The target is glutathione S-transferase from Corynebacterium.

Target sequence: MTIYHIARVPDWTDAQREGEYRVSTSGMSLDEVGYIHASTAAQVVPTAERFYQDETVPLCVLAIDESAVQHSGTEIREESGDDGQWYPHIYGPLDPEWVITVHPGEFGTDGRFVW

Starting binder sequence: RRREALEERLARRDNPSVRRVIRALGARGGRFSAADVDAFLLRAIRRASDEELDVRLERAERFLERGEGRRKRAALFLLSHPPPRSALERRRRV

The predicted pose of the binder on its target:
Amino acid sequence: MTIYHIARVPDWTDAQREGEYRVSTSGMSLDEVGYIHASTAAQVVPTAERFYQDETVPLCVLAIDESAVQHSGTEIREESGDDGQWYPHIYGPLDPEWVITVHPGEFGTDGRFVW
Amino acid sequence: RRREALEERLARRDNPSVRRVIRALGARGGRFSAADVDAFLLRAIRRASDEELDVRLERAERFLERGEGRRKRAALFLLSHPPPRSALERRRRV
Repeated sequence: MTIYHIARVPDWTDAQREGEYRVSTSGMSLDEVGYIHASTAAQVVPTAERFYQDETVPLCVLAIDESAVQHSGTEIREESGDDGQWYPHIYGPLDPEWVITVHPGEFGTDGRFVW
Repeated sequence: RRREALEERLARRDNPSVRRVIRALGARGGRFSAADVDAFLLRAIRRASDEELDVRLERAERFLERGEGRRKRAALFLLSHPPPRSALERRRRV
């Protein structure tokens, strides 16, 4: 199954160079949050519009191979947000090799997120 | 009214972070309106246990002390989503 993470392009670029991605929602680090926040495909747009509207750097959406994460021994938990929906949370750093596709993502002039 | 109900529940926890978080999120000139912040917090707090709420508030306070708009969005995320189990366990040991 594929899960998705909204990333700041500079953070993703650094991670590919360094071999490890340790960023969670809105630029907070994995250590600050305790997990990397991810979502289903349907949850990407609402998440971006709620927490990323004011980002000044380019964004992308990482399509992550859930099986690859779990086979590494990294725990994924589905946990409930304040909207009553369940979100996959990755309890450890992300290996860039677990990312299947990197989608460009951006806010249009109307404030809606397209990816 | 919603703010009064929220403050009453949070005062029972005797947690000094409560006033700091509410003040910082409700400050004029922030990117979010006070009404939007109140609705968001009330919804988030209604779904959390008292122990989980203490953890969320304490973690969010760190980001709000700087007063930057990005920090407010980060704090709202921490308030709206569960803390990791390790944070709850760490607090229980104190």

All structures and outcomes described here are computed predictions, and none has been measured in an experiment.

## Variant 1: helices 4 and 5

R59I with R70E would impair the starting binder's recognition of the target. True?

Result: True, predicted recognition is impaired. The edits replace two positively charged arginines with a hydrophobic isoleucine and an acidic glutamate. Neither design has a reliable placement on the target, so contacts cannot explain the loss. The starting binder remains the reference, the best design so far.

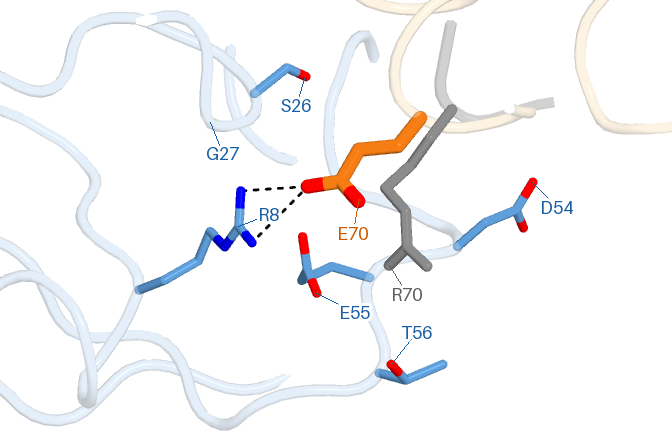
R70E near target Ser26, Gly27 and Asp54, with the old side chain in gray, the new one in orange and target residues in blue. Each close-up shows one of several predicted models, with close polar atoms joined by dashes; the text follows the consensus of the predictions, so the two can differ.

## Variant 2: helices 3 and 5

Is binding better after F40E, R73V and S80E?

Result: No, it is predicted to be worse. The binder gains two acidic side chains while losing an aromatic ring and a positive charge. Its position on the target is still uncertain, so no particular interaction can be blamed. The edits are dropped.

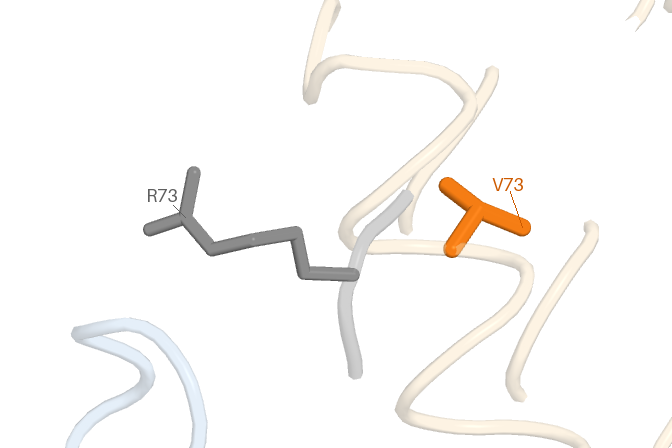
R73V, with the old binder laid onto the new pose and no target residue close enough to draw.

## Variant 3: helix 5 and the following loop

Does the binder attach better after L78M and P82R?

Result: No, it is expected to attach less well. Methionine is more flexible than leucine, and replacing proline frees the loop's backbone. Added flexibility could be costly, but without a dependable pose this is only a guess. The reference stays.

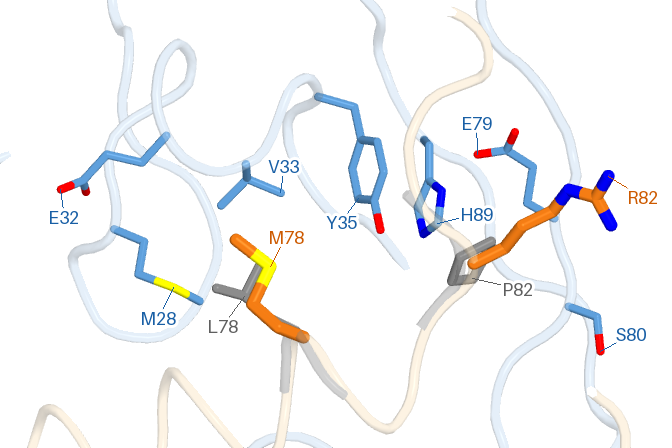
P82R and L78M, with target Met28, Tyr35 and Glu79.

## Variant 4: helices 2 and 3

Do S17R and F40V cost anything in binding?

Result: No, predicted binding improves, and this variant becomes the reference. The binder now settles into a defined pose. Its Val40 just grazes target Arg50, while its Arg17 makes no lasting contact. A smaller side chain at position 40 may let helix 3 sit more comfortably against the target, although the credit cannot be divided between the edits.

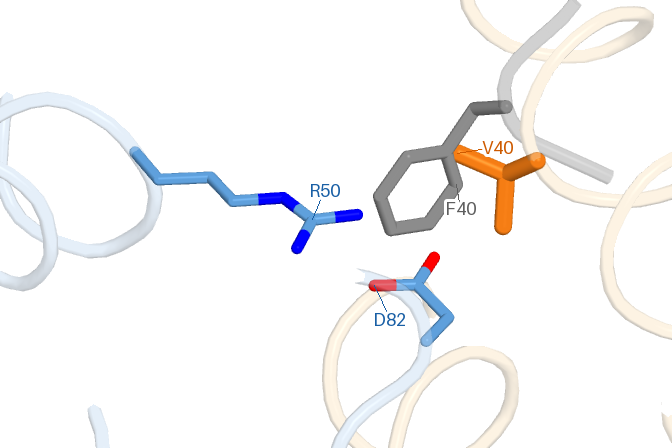
F40V, with target Arg50 and Asp82.

## Variant 5: positions 73, 81 and 84

What is the call on R73W, H81Y and P84A: keep, cut or indifferent?

Result: Cut; predicted binding is far worse. In the reference, binder Arg73 in helix 5 hydrogen-bonds to the backbone of target Arg50, lies against Phe51 and forms a salt bridge with Asp54. In the binder's loop, His81 rests on target His37, Phe51 and Gly81, and Pro84 on target Gly34.

The variant has no reliable pose. Tryptophan cannot supply the salt bridge, tyrosine needs more room than histidine, and alanine loosens the loop. Any of these could contribute.

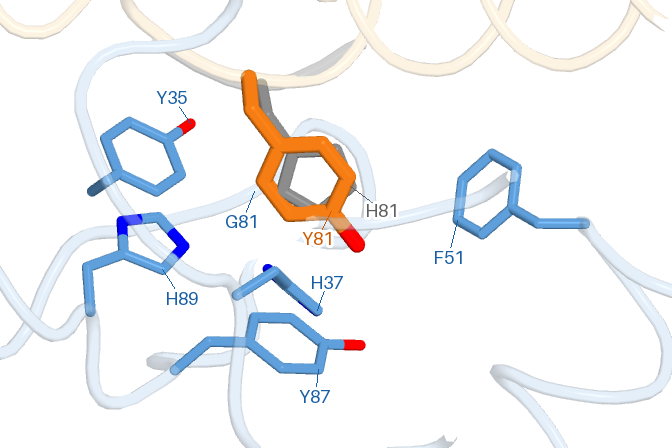
H81Y, with target His37, Phe51, Gly81 and Tyr87.

## Variant 6: positions 80 and 81

Can the variant with S80A and H81F out-bind the reference?

Result: Yes, it is predicted to, and both edits carry forward. Binder Phe81 keeps the histidine's contacts with target His37, Phe51 and Gly81 and also reaches Tyr87. A nonpolar ring plausibly suits this aromatic patch. Binder Ala80, like the serine before it, lies against target Asp82 and shares a backbone-to-backbone hydrogen bond with it, which needs no hydroxyl. The added contact points toward H81F, but neither edit is tested alone.

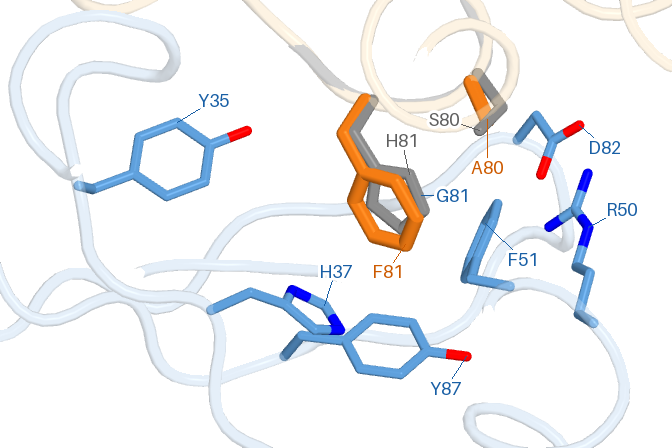
H81F and S80A, with target His37, Phe51, Asp82 and Tyr87.

## Variant 7: positions 40, 47 and 73

Combining V40F, R47D and R73L would impair recognition. True?

Result: True, modelled recognition suffers. Binder Arg47 in helix 3 touches target Asp82 and hydrogen-bonds to its backbone, whereas Asp47 makes no stable contact and may be repelled. Binder Leu73 lies against target Phe51, Gln53 and Asp54 but loses the arginine's hydrogen bond to the Arg50 backbone. Binder Phe40 presses on target Arg50 and Phe51 more fully than valine does, yet the added packing does not rescue the set, which is discarded.

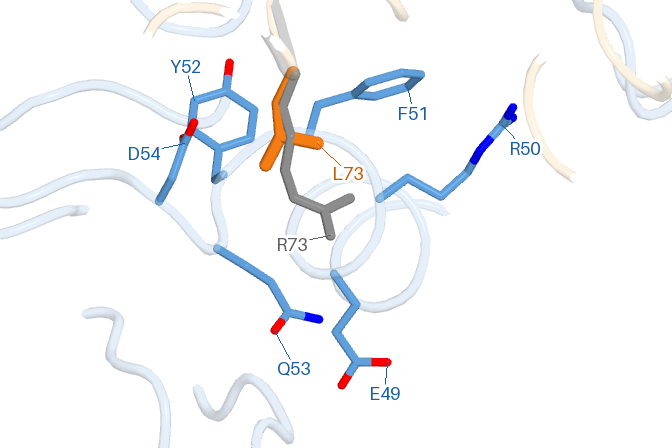
R73L, with target Arg50, Phe51, Gln53 and Asp54.

## Variant 8: positions 80 and 82

Is binding better after A80N and P82N?

Result: No, it is predicted to be much worse, and the pose becomes uncertain. In the reference, binder Ala80 makes its backbone hydrogen bond with target Asp82, while binder Pro82 hydrogen-bonds through its backbone to target Tyr35 and rests on Glu79. Asparagine has the backbone groups for both bonds, so the likelier problem is shape: extra bulk at 80 or lost rigidity at 82. Neither edit is kept.

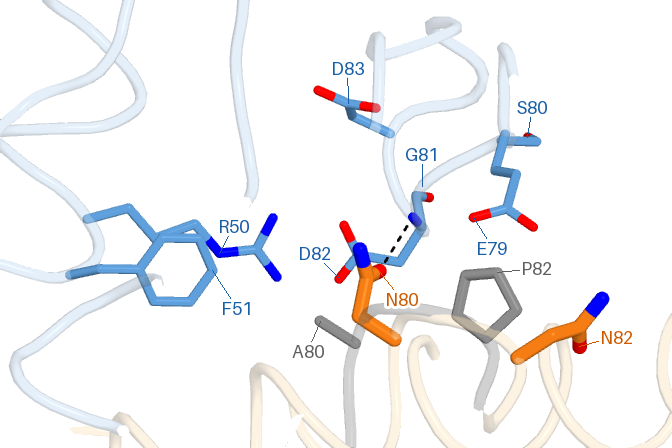
A80N and P82N, with target Glu79, Ser80, Gly81 and Asp82.

## Variant 9: positions 43, 71 and 82

Does the binder attach better with R43Q, R71S and P82L?

Result: No, predicted attachment is weaker, with no dependable pose. Binder Arg43 in helix 3 forms a salt bridge with target Asp82, despite lying near the like-charged target Arg50. Neutral glutamine gives up that attraction along with the repulsion. Binder Arg71 only brushes target Gly27 at this stage. Leucine at 82 is nonpolar like proline but cannot restrain the loop, which may also matter. The reference stands.

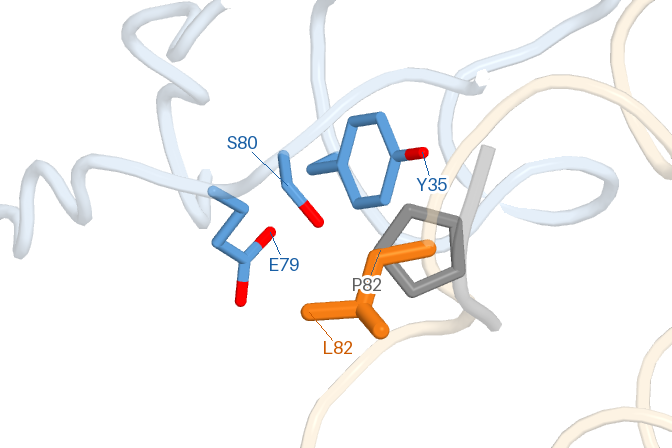
P82L, with target Tyr35, Glu79 and Ser80.

## Variant 10: positions 71 and 78

Do R71Q and L78N cost anything in binding?

Result: Yes, a great deal of predicted binding is lost, along with the defined pose. Binder Leu78 in helix 5 lies against target Met28, a hydrophobic partner poorly suited to polar asparagine, which also favors helices less. Since binder Arg71 has only its glancing contact with target Gly27, L78N is the more natural suspect, though it is not isolated. Both edits are dropped.

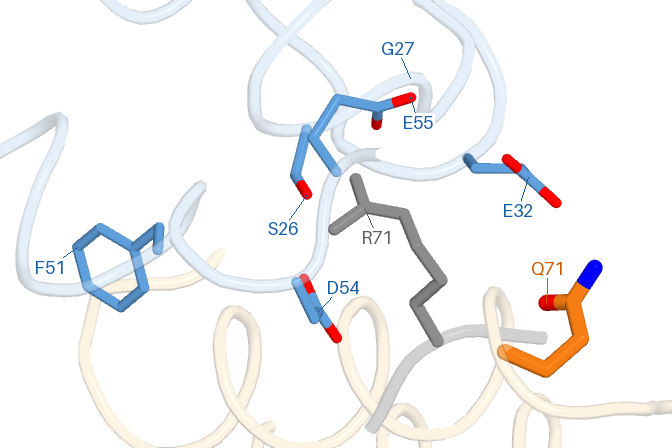
R71Q, with the variant laid onto the earlier design's pose near target Ser26, Gly27 and Glu32.

## Variant 11: positions 31, 36 and 68

Keep, cut or indifferent on R31G, D36E and E68G?

Result: Keep; computed binding improves, making this the reference. None of these binder positions touches the target consistently before or after, and elsewhere binder Phe63 loses its contact with target Glu32. The contacts do not explain the gain. Glycines at loop positions 31 and 68 may ease turns, and glutamate suits helix 3 better than aspartate, so the benefit could lie in the binder's own fold.

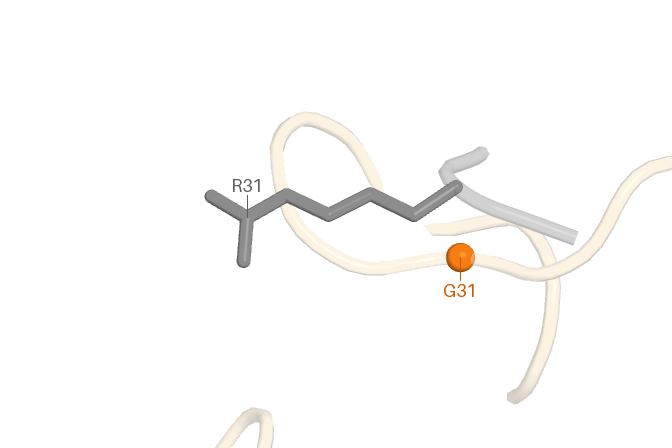
R31G, with the old binder laid onto the new pose and no target residue near enough to show.

## Variant 12: helices 3 and 4

Can D38I, A44V and F63S together out-bind the reference?

Result: Yes, in the prediction they can, and all carry forward. Binder Val44 newly brushes target Asp82, and position 38 stays out of contact. Ser63 gives up the phenylalanine's packing on target Met28. Elsewhere, binder Arg47 stops resting on target Asp82, and binder Arg70 is no longer close to target Arg8. Relief of that charge repulsion might help, but the contacts give no clear account. The design evidently can do without a ring at 63.

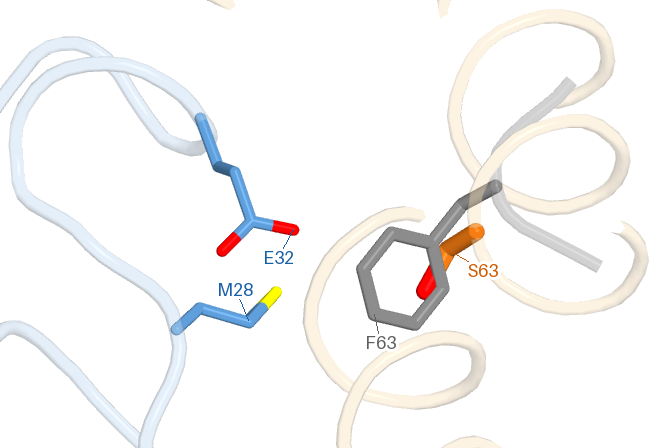
F63S, with target Met28 and Glu32.

## Variant 13: helices 2 and 3

G26A with L41Y would impair recognition. True?

Result: Not true; predicted recognition stays about the same. Neither binder position has a persistent target contact with the old or new side chain. Alanine generally stabilizes a helix relative to glycine, and tyrosine adds bulk, but the pair brings no evident benefit. The reference is retained.

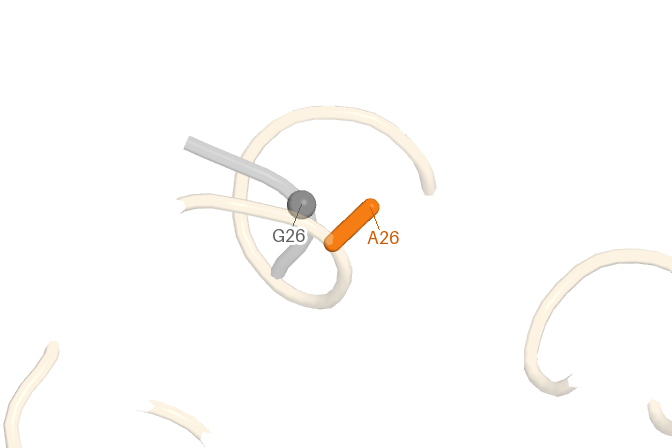
G26A, with no target residue close enough to draw.

## Variant 14: positions 40, 73 and 85

Is binding better after V40Y, R73F and R85D?

Result: No, it is computed to be worse. Binder Tyr40 turns a glancing contact with target Arg50 into packing and a hydrogen bond. In helix 6, binder Asp85 replaces a like-charge encounter with target Arg77 by a salt bridge. However, binder Phe73, while still touching target Phe51 and Asp54, loses the Asp54 salt bridge and the hydrogen bond to the Arg50 backbone.

Binder Leu76 also leaves target Phe51, and binder Arg47 trades a hydrogen bond to target Ser80 for packing on Asp82. The losses, perhaps chiefly those at 73, appear to outweigh the new bonds, and the set is dropped.

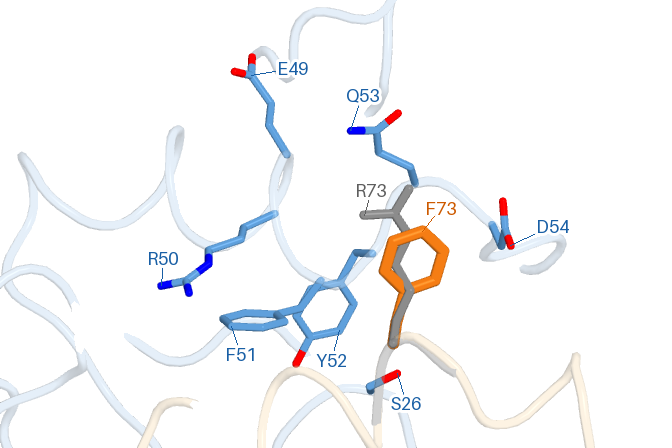
R73F, with target Arg50, Phe51 and Asp54.

## Variant 15: three positions in helix 5

Does the binder attach better after R71K, A74E and L78I?

Result: No, it is expected to attach far less well. Binder Arg71 now forms a salt bridge with target Glu32, which the shorter lysine fails to keep despite its matching charge. Binder positions 74 and 78 still touch target Met28, but glutamate brings a charge to that hydrophobic contact, and isoleucine branches closer to the backbone than leucine. A retained contact can be a poorer fit. The reference stays.

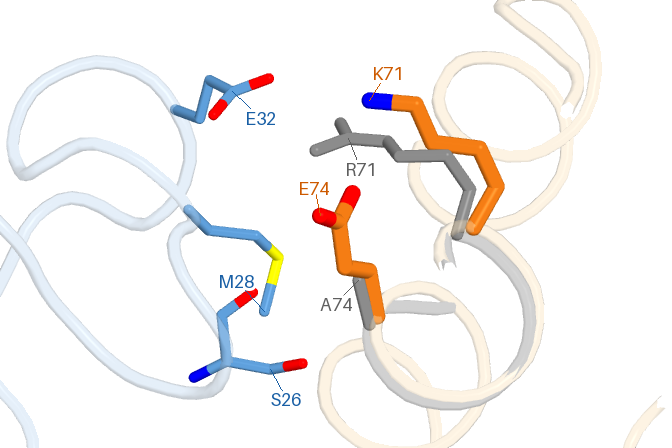
A74E and R71K, with target Ser26, Met28 and Glu32.

## Variant 16: positions 47, 70 and 76

Do R47D, R70W and L76M cost anything in binding?

Result: Yes, predicted binding declines. Binder Asp47 loses the arginine's hydrogen bond to target Ser80. Binder Trp70 gains packing on target Ser26 and Gly27, where arginine has no stable contact, and binder Met76 rests on target Phe51 as leucine does. R47D also appears in variant 7, suggesting that an acid is unwelcome near target Asp82, though both cases involve other edits. Nothing carries forward.

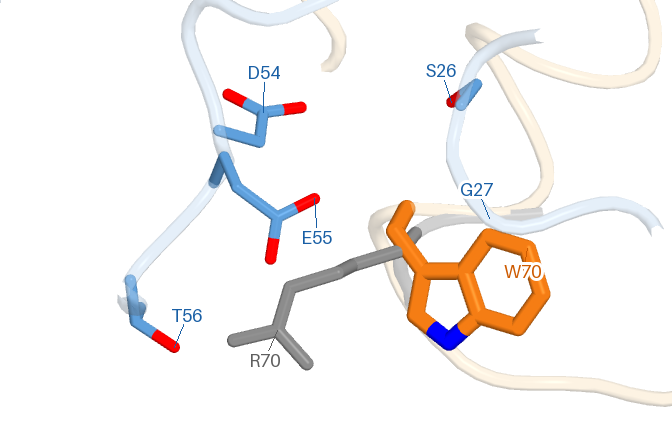
R70W, with target Ser26, Gly27 and Asp54.

## Variant 17: positions 32, 86 and 94

What is the call on F32V, S86E and V94Q?

Result: Keep; modelled binding improves, and this becomes the reference. Binder positions 32 in a loop, 86 in helix 6 and 94 at the chain's end have no consistent target contact in either design. The contacts leave the gain unexplained, although an effect on the binder's own structure is possible.

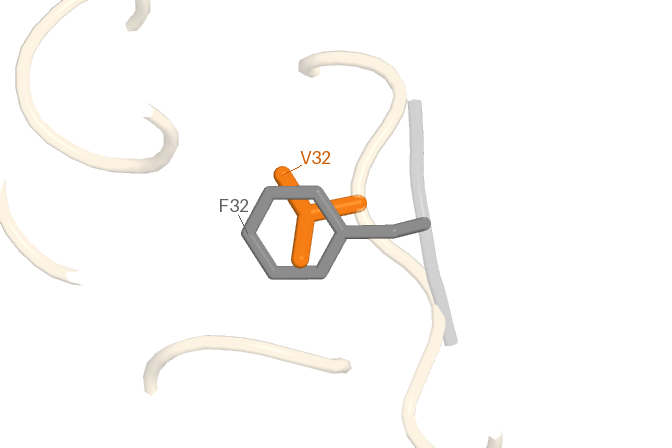
F32V, with no target residue near enough to show.

## Variant 18: positions 40, 74 and 81

Can the variant with V40Y, A74L and F81T out-bind the reference?

Result: No, it is predicted to fall far short, with no reliable pose. Threonine is probably too small to replace binder Phe81 against target His37, Phe51, Gly81 and Tyr87. The other edits enlarge small contacting residues, binder Val40 on target Asp82 and binder Ala74 on target Met28, and may crowd the interface. The set is discarded.

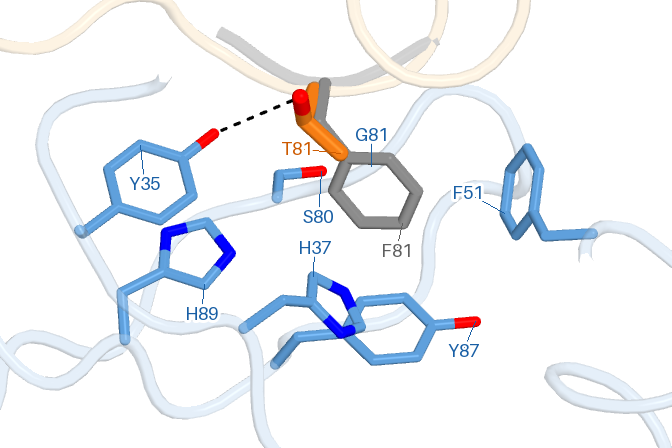
F81T, with target His37, Phe51, Gly81 and Tyr87.

## Variant 19: positions 47, 76 and 81

R47E, L76Y and F81P together would impair recognition. True?

Result: True, predicted recognition is severely impaired and the pose is uncertain. Proline removes the binder's aromatic ring at 81 and constrains the backbone just before Pro82. Tyrosine may be too bulky where binder Leu76 meets target Phe51. Binder Arg47 only grazes target Gly84 here, but glutamate again brings an acid toward an acidic loop. The causes cannot be separated, and the reference stays.

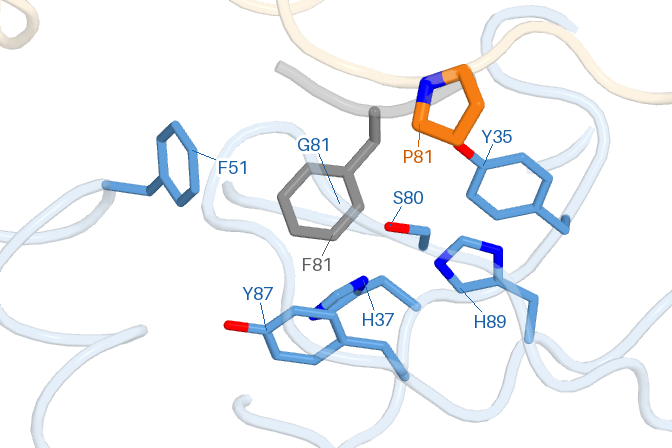
F81P, with target His37, Phe51, Gly81 and Tyr87.

## What the target wants

The best design is variant 17, which has a confidently modelled interface and is predicted to bind far better than the start. It combines the edits of variants 4, 6, 11, 12 and 17.

Final binder sequence: RRREALEERLARRDNPRVRRVIRALGARGGGVSAAEVIAVLLRVIRRASDEELDVRLERAERSLERGGGRRKRAALFLLAFPPPREALERRRRQ

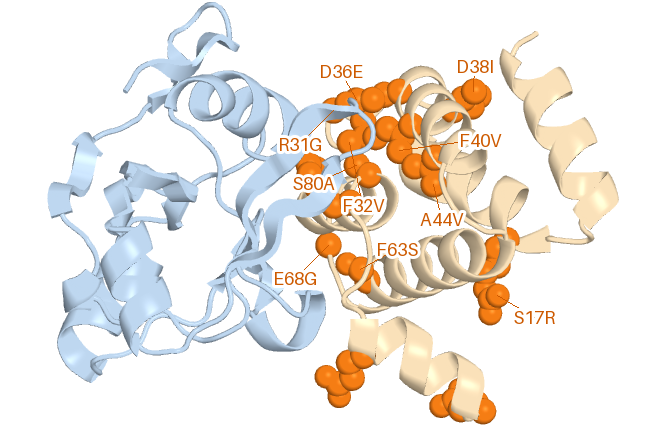
The whole final complex, with the target in pale blue, the binder in pale orange and side chains that differ from the start as orange spheres.

The predictions favor a nonpolar core on the binder's helix 5 and following loop, though every variant combines edits, so single-position preferences are inferences. Binder Phe77, never edited, lies against target Thr25, Met28, Tyr35, His37 and Phe51. Beside it, phenylalanine suits position 81 and its aromatic partners, while variants with tyrosine, threonine or proline there fare much worse. Target Met28 appears to prefer the binder's small Ala74 and its Leu78, and target Phe51 the binder's Leu76. Binder Ala80 and Pro82 make backbone hydrogen bonds to target Asp82 and Tyr35, and binder Pro84 rests on target Gly34.

Around this core, the predictions favor arginines facing target acids: binder Arg43 with Asp82, Arg71 with Glu32, and Arg73 with Asp54 and the Arg50 backbone. Binder Arg59 adds hydrogen bonding to the backbone of target Glu32 and Val33, and a compact valine is favored at 40. Binder Arg85 remains near target Arg77, and whether reversing that charge alone would help is unresolved.

The predictions argue against hydrophobic replacements for binder Arg73, acids at 47, aromatic bulk at 40, larger residues at 74 or 80, polar residues facing target Met28 from helix 5, and removal of binder Pro82.